Designing a minibinder against a MerR regulatory protein

How does a small protein grip a mostly helical surface where oily and aromatic side chains lie among polar and charged ones? It has to shield the greasy parts from water without crowding them or burying a polar group that has no partner. Here that problem faces an 86-residue minibinder, and the target is the regulatory protein MerR from Liquorilactobacillus.

Target sequence: MKKLTHNLLTDPEFVSRIKEIMRQDNFLLGIGDIARATGVSQRKLRYWEQRGYIKAAKCADNHQHRKYSYYTMARISLIKSYLDSGFTLKAAVEKTQAHDQAAAAIHKMFKERISGVRRLADGYEFDLGPLKEQPNTHVVAVIKQAEPTSLLLKKDRH

Starting binder sequence: SSSGSYLFPMVSFLIIMFPLEGPGMEDDGFNLIDEVLEETIGTEEFFPFANVMRSFFKASGDKKALKRFEKLYEKYKKKLKEMKEQ

Predicted starting complex, target first:
Amino acid sequence: MKKLTHNLLTDPEFVSRIKEIMRQDNFLLGIGDIARATGVSQRKLRYWEQRGYIKAAKCADNHQHRKYSYYTMARISLIKSYLDSGFTLKAAVEKTQAHDQAAAAIHKMFKERISGVRRLADGYEFDLGPLKEQPNTHVVAVIKQAEPTSLLLKKDRH
Amino acid sequence: SSSGSYLFPMVSFLIIMFPLEGPGMEDDGFNLIDEVLEETIGTEEFFPFANVMRSFFKASGDKKALKRFEKLYEKYKKKLKEMKEQ
């Protein structure tokens, strides 16, 4: 346990850069940034939000301080891509909702399970957290470029 | 069938959420994009995946990464055109 957490979580420059990425509004975008990145006009984005096809991540007040996540940007891009392929808006939204369900589950899994990251010489280990009925046993994913991802069980030492 | 529908939201999330300064991780991200483009070419998921990744790189402001993505994408767009002409 100490070696795992010491190599990564105690590297102040690495931890600081991870915190900076997670703290920056890089994950929250204004409507103008979304429109530029996706090619969907702000007027269409407001209409889609009014219809409930997309949702703002945060609304701080009653003015134009709406922010959107990268996940919302991805949904907007999917809707536009299906529209460009000839689907109706309703069909494009429905196809995007199938992706939303899987993406929401994946996001929830990562948010709740990732408890540590350790850099290896040739890859990474992700600590996916404890087993429900064995709280001192963690699942660790080992990711290397030239190998299939593997899972290990590692016990805490007190 | 439906298993392909979940692949690129997961890939997009991993690439966005784990940017690292260390050597090798950016190449791993582009290798994953390459694999997804190869797996989805000729299917209805190819263009949606590519467009999501392009939007991500545009929003990031990283012009070098965007250019690298477009170069990778052009390889598969040419392949798709050749497949349709056969």

All structures here are computed, and every effect on binding is a judgement drawn from a model's assessment of the interface, not a measurement. Substitutions are always in the binder, and each step is built on and compared with the best design so far.

How would you describe the predicted impact of L14T on binding? Strongly positive, most likely. The starting binder has no reliable placement on the target, but with threonine at this position in its first helix it settles, with Thr14 against target Tyr71, Ile106 and His107. A smaller, partly polar side chain may fit between these neighbours better than leucine. L14T is kept.

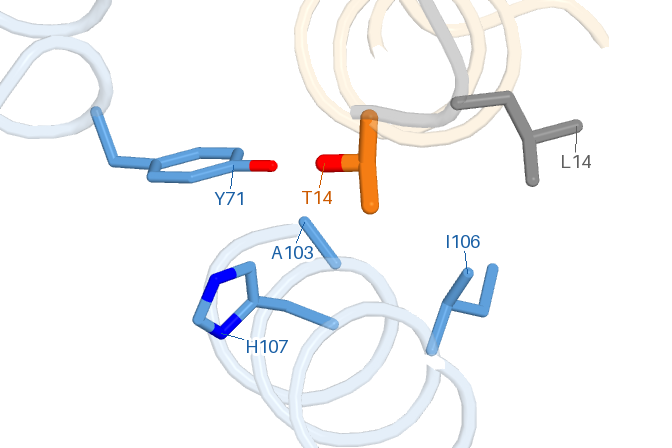
L14T, with the binders overlaid, shows the old side chain in gray, the new in orange, and target Tyr71, Ala103, Ile106 and His107 in blue. These views use one predicted model apiece and draw its polar contacts as dashes; only those that persist from model to model count as bonds in the text.

Would G22M make the binder better? Probably, yes. In a binder loop, Gly22 only grazes target Ile21, whereas Met22 lies across target Phe14, Arg17, Ile18 and Ile21. Its flexible, oily side chain plausibly covers a patch that glycine leaves open. Binder Ser55 also gains contact with target Ala37, and G22M is carried forward.

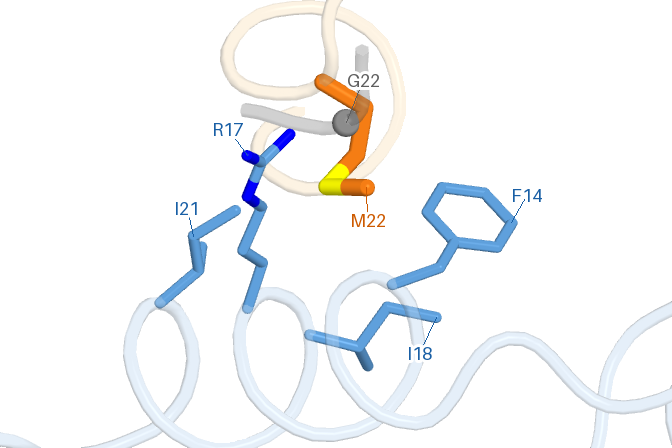
G22M is shown with target Phe14, Arg17, Ile18 and Ile21.

Is M25N predicted to improve on the best design so far? No, it is a step backward. Binder Met25, also in a loop, rests against target Phe14 and Tyr124, while asparagine instead hydrogen-bonds to target Arg119. That bond seems a poor exchange for covering aromatic rings, so Met25 stays.

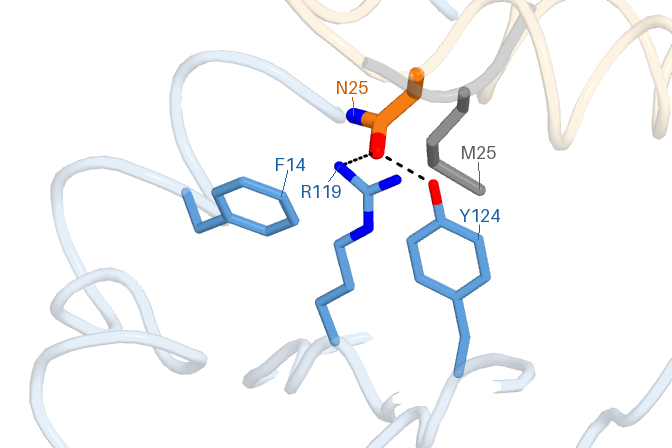
M25N is shown with target Phe14, Arg119 and Tyr124.

What is the likely effect of V11I, F13L, M17I and N31K together? A large predicted loss in binding. In the binder's first helix, Phe13 nestles against target Tyr70, Tyr71 and Ala74, but leucine only brushes Tyr70 and Ala74. Binder position 17 trades target Tyr71 for Ile21, and position 11 moves from target Ala102 to Ile106. Position 31, in the second helix, hardly reaches the target either way. Among other shifts, binder Thr14 also leaves target Tyr71. Uncovering that tyrosine may be costly, though no single substitution can be blamed. None is kept.

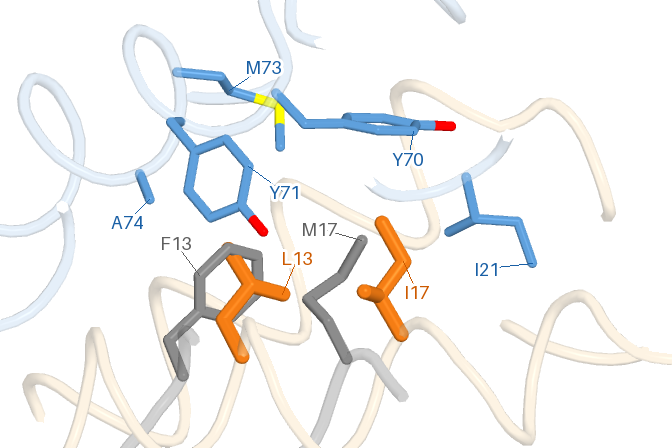
F13L and M17I are shown with target Ile21, Tyr70, Tyr71 and Ala74.

Is the combination of F13L, M25G, E44L and V52E favourable or unfavourable for binding? Very unfavourable, by prediction. The binder no longer docks convincingly, so only the old contacts offer clues. Beyond the aromatic contacts of binder Phe13 and Met25, its loop residue Glu44 forms a salt bridge with target Lys95, and its third-helix Val52 sits on target Ala74 and Leu78. Trimming oily side chains and putting a charge on an oily patch could both hurt. The set is discarded.

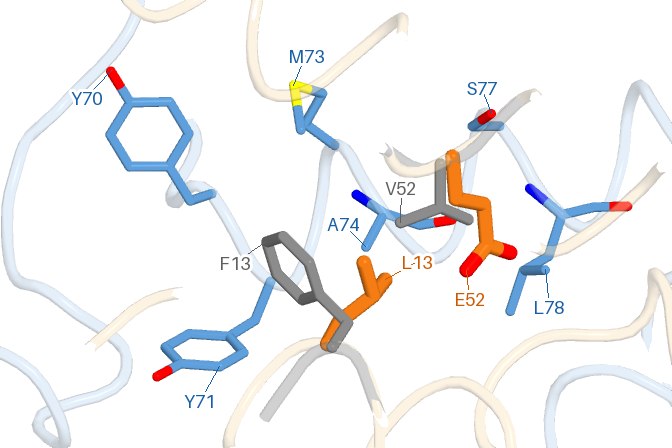
F13L and V52E are shown in overlay with target Tyr70, Tyr71, Ala74 and Leu78.

How would you describe the expected impact of S60K? Negligible, most likely. Serine and lysine alike only skim target Tyr70 from the binder's third helix, which suggests a peripheral position. Binder Phe18 loses contact with target Met22 and Phe110, at no evident cost. Ser60 stays.

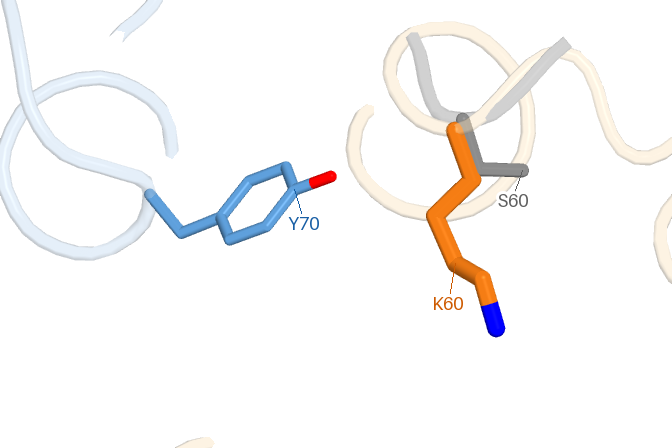
S60K is shown with target Tyr70.

Would F56Y make the binder better? Probably not; it looks unchanged. Either ring leans on target Tyr70 from the third helix, so the added hydroxyl appears merely tolerated. Binder Met10 gains a backbone hydrogen bond with target His99, while binder Ser55 slips off target Ala37. The variant is not adopted.

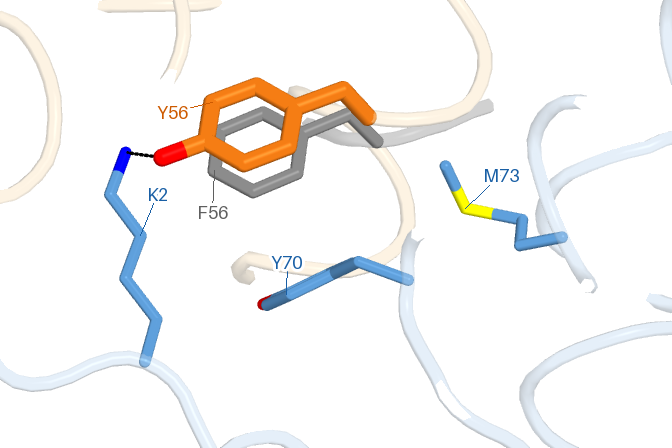
F56Y is shown with target Lys2, Tyr70 and Met73.

Is a variant with F8L, F13Y, F18Y and M22S predicted to be an improvement? No, it is a long step backward. The binder shifts on the target. Its loop position 8 lets go of target His99, its Tyr13 scarcely meets target Tyr70 and Tyr71, and its Ser22 retains only a glancing touch on target Arg17. Binder position 18, in the first helix, keeps target Ile18 but swaps target Met22 and Phe110 for Phe14 and Ile21. Thinner hydrophobic packing in several places probably explains the result, and all four are dropped.

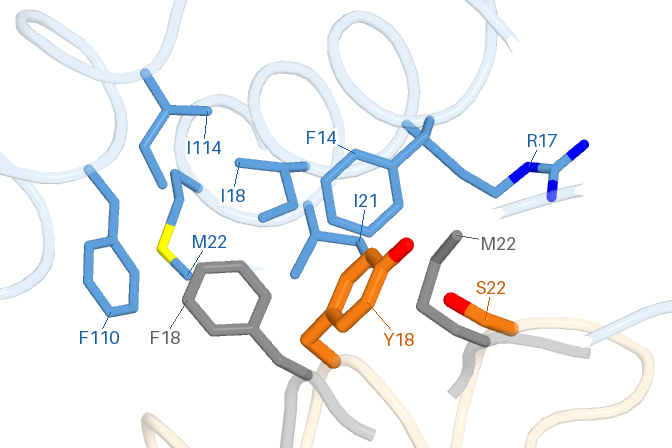
F18Y and M22S are shown with target Phe14, Arg17, Ile18, Ile21, Met22 and Phe110.

What is the likely effect of M10A, M17L, F18I and F56Y together? A predicted gain in binding. In the binder's first helix, Ala10 touches target His99, giving up methionine's contacts with target Ala74, Arg75, Leu78 and Ala103. Binder Leu17 keeps target Tyr70 and Tyr71 and adds target Ile21, which binder Met22 releases. Binder Ile18 holds the same partners as phenylalanine, and binder Tyr56 stays on target Tyr70. Binder Phe8 and Glu21 also reach target Ala102 and Phe27, respectively.

More compact, still hydrophobic side chains may let the helix seat better. F56Y looks neutral alone, which points toward the other three without separating them. All four are carried forward.

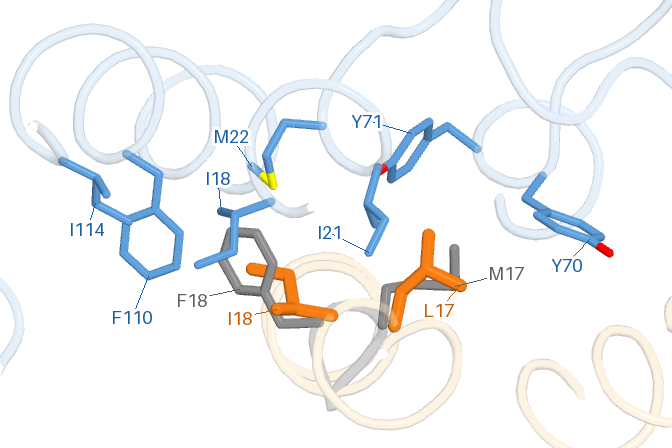
F18I and M17L are shown with target Ile18, Ile21, Met22, Tyr70, Tyr71 and Phe110.

Is S55E favourable or unfavourable for binding? Strongly unfavourable, the model predicts. Ser55, in the binder's third helix, tucks against target Thr38 and Met73 and hydrogen-bonds to target Ser77 and the backbone of target Ala37. With glutamate, no dependable arrangement of the complex emerges. The niche is probably too tight for the longer, charged side chain, so serine stays.

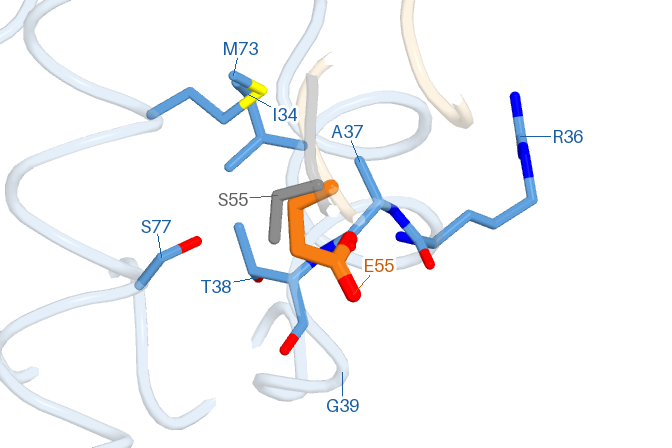
S55E is shown in overlay with target Ala37, Thr38, Met73 and Ser77.

How would you describe the predicted impact of E21Q? Negligible, most likely. Glu21, in the binder's first helix, makes a salt bridge and a backbone hydrogen bond with target Arg17 and touches target Ile21 and Phe27. Glutamine keeps the Ile21 contact and hydrogen-bonds to target Asn26, while binder Leu17 loses target Tyr70. One polar partnership may stand in for another. Glu21 is retained.

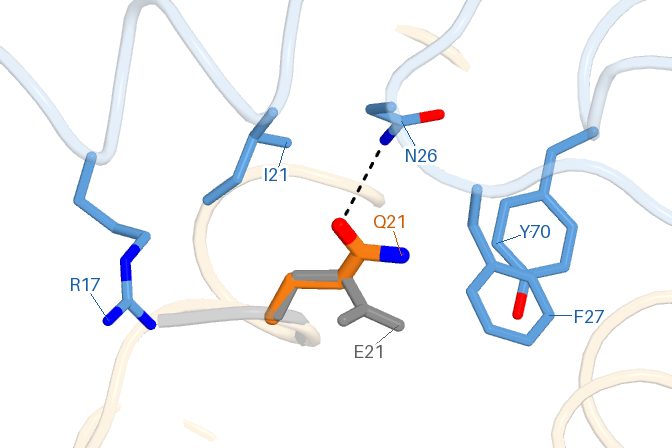
E21Q is shown with target Arg17, Ile21, Asn26 and Phe27.

Would E44Q make the binder better? Probably not; it looks much the same. The binder loop's salt bridge to target Lys95 fades to a faint contact. Charge pairs often contribute little when water competes for both partners, which may apply here. Glu44 stays.

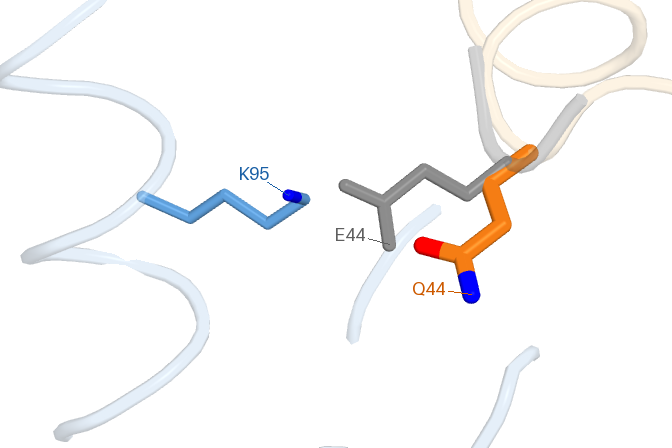
E44Q is shown with target Lys95.

Is E45D predicted to improve on the best design so far? No, the two are roughly equal. Glu45, in the binder's third helix, hydrogen-bonds to target Tyr82, which the shorter aspartate hardly reaches. The bond appears dispensable, but the substitution adds nothing and is left out.

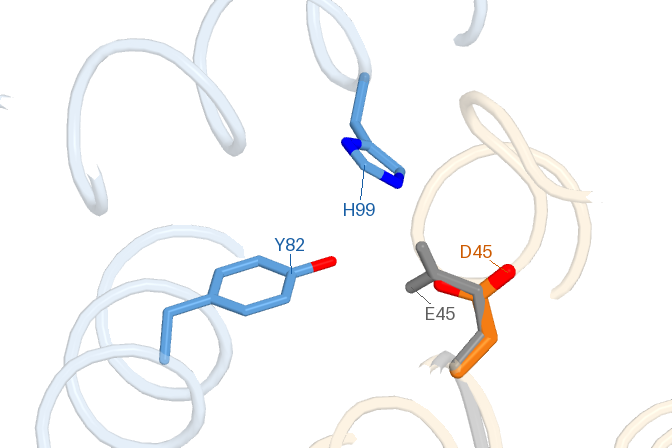
E45D is shown with target Tyr82 and His99.

What is the likely effect of N31D? No real change is expected. Neither side chain makes lasting contact with the target from the binder's second helix, so the new charge presumably has little to act on. Asn31 remains.

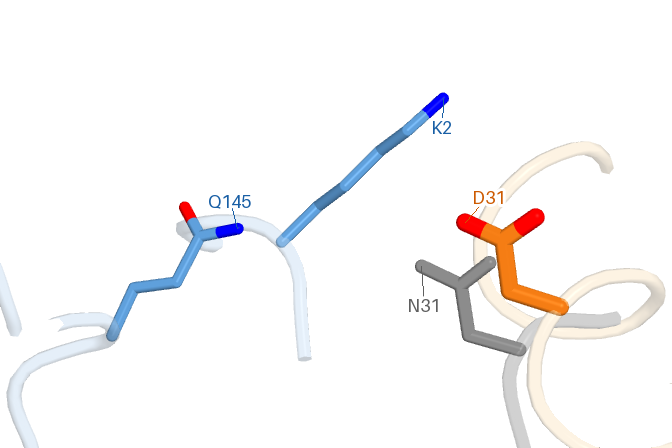
N31D is shown with target Lys2 and Gln145.

Is the combination of F13L, L17G, V52F and S55Y favourable or unfavourable for binding? It is predicted to be very unfavourable. The model cannot place this binder with confidence. The first two substitutions shrink side chains that cover target Tyr70 and Tyr71, and glycine also tends to loosen a helix. The others put large rings where valine meets target Ala74 and Leu78 and where serine fills its niche. Gaps and crowding may both contribute, and the set is rejected.

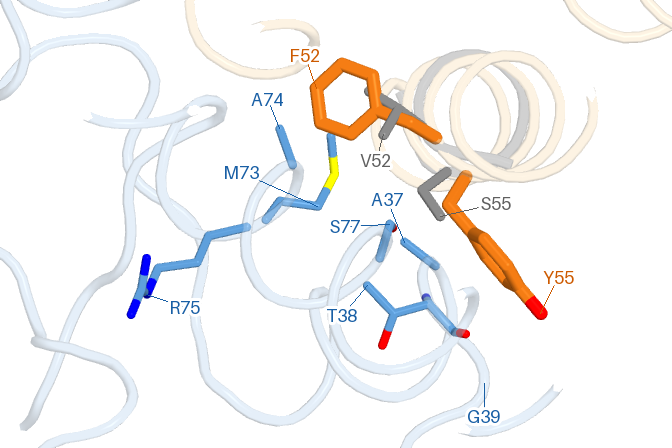
S55Y and V52F are shown in overlay with target Ala37, Thr38, Met73, Ala74 and Ser77.

How would you describe the predicted impact of S55F alone? Strongly negative, most likely. The binder again finds no settled position. Phenylalanine lacks the hydroxyl that bonds to target Ala37 and Ser77, and it needs far more room. Since a charged and an oily replacement both fare badly, size and hydrogen-bond geometry seem to be what matter. Ser55 stays.

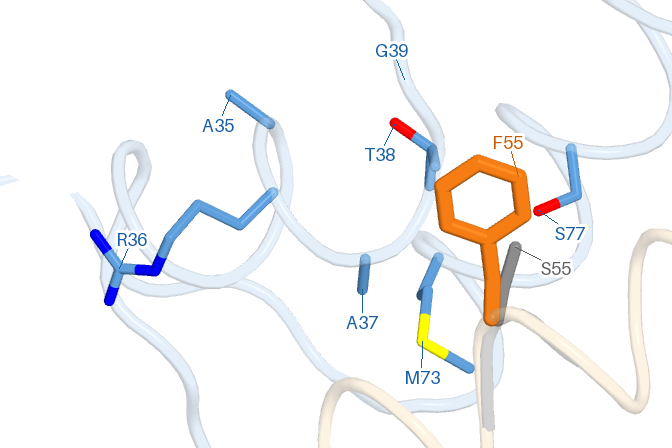
S55F is shown in overlay with target Ala37, Thr38, Met73 and Ser77.

Would E44I make the binder better? Probably not; the prediction looks unchanged. Isoleucine gives up the salt bridge and only grazes target Lys95. As with glutamine, this suggests that the loop position does not need its charge. The substitution is not taken up.

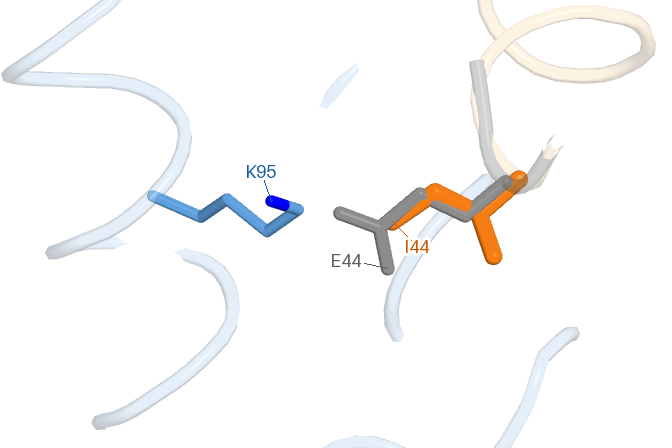
E44I is shown with target Lys95.

The best design overall carries L14T, G22M, M10A, M17L, F18I and F56Y, and it is predicted to bind far better than the start.

Final binder sequence: SSSGSYLFPAVSFTIILIPLEMPGMEDDGFNLIDEVLEETIGTEEFFPFANVMRSYFKASGDKKALKRFEKLYEKYKKKLKEMKEQ

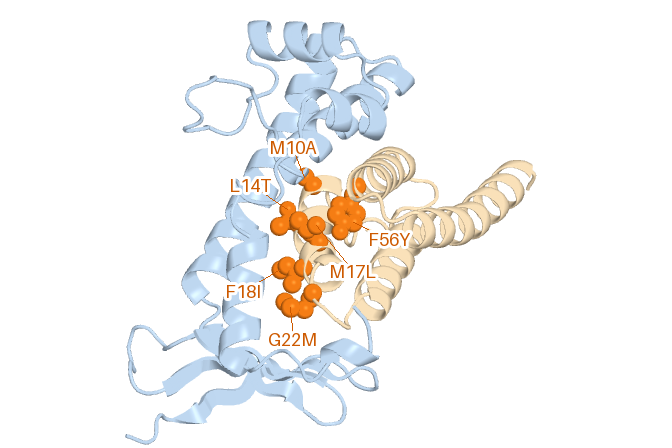
The whole final complex shows the target in pale blue, the binder in pale orange, and side chains that differ from the start as orange spheres.

What, then, does this target want from a binder? The predictions favour a closely seated first helix, with threonine rather than leucine at position 14, beside target Tyr71 and His107. Around it they favour binder Phe13 and Leu17 over target Tyr70 and Tyr71, with compact Ala10 and Ile18, although these preferences rest on grouped substitutions. In the following loop, they favour long, oily side chains such as methionine at positions 22 and 25, covering the area around target Phe14.

On the binder's third helix, the predictions favour a small, hydrogen-bonding serine at position 55. Valine at 52 appears to suit target Ala74 and Leu78, and either phenylalanine or tyrosine serves at 56. Binder positions 21, 31, 44, 45 and 60 tolerate the single substitutions tried, even where a salt bridge disappears. The changes to avoid are those that crowd position 55, strip hydrophobic side chains from the loop at 22 and 25, or, less certainly, uncover target Tyr70 and Tyr71.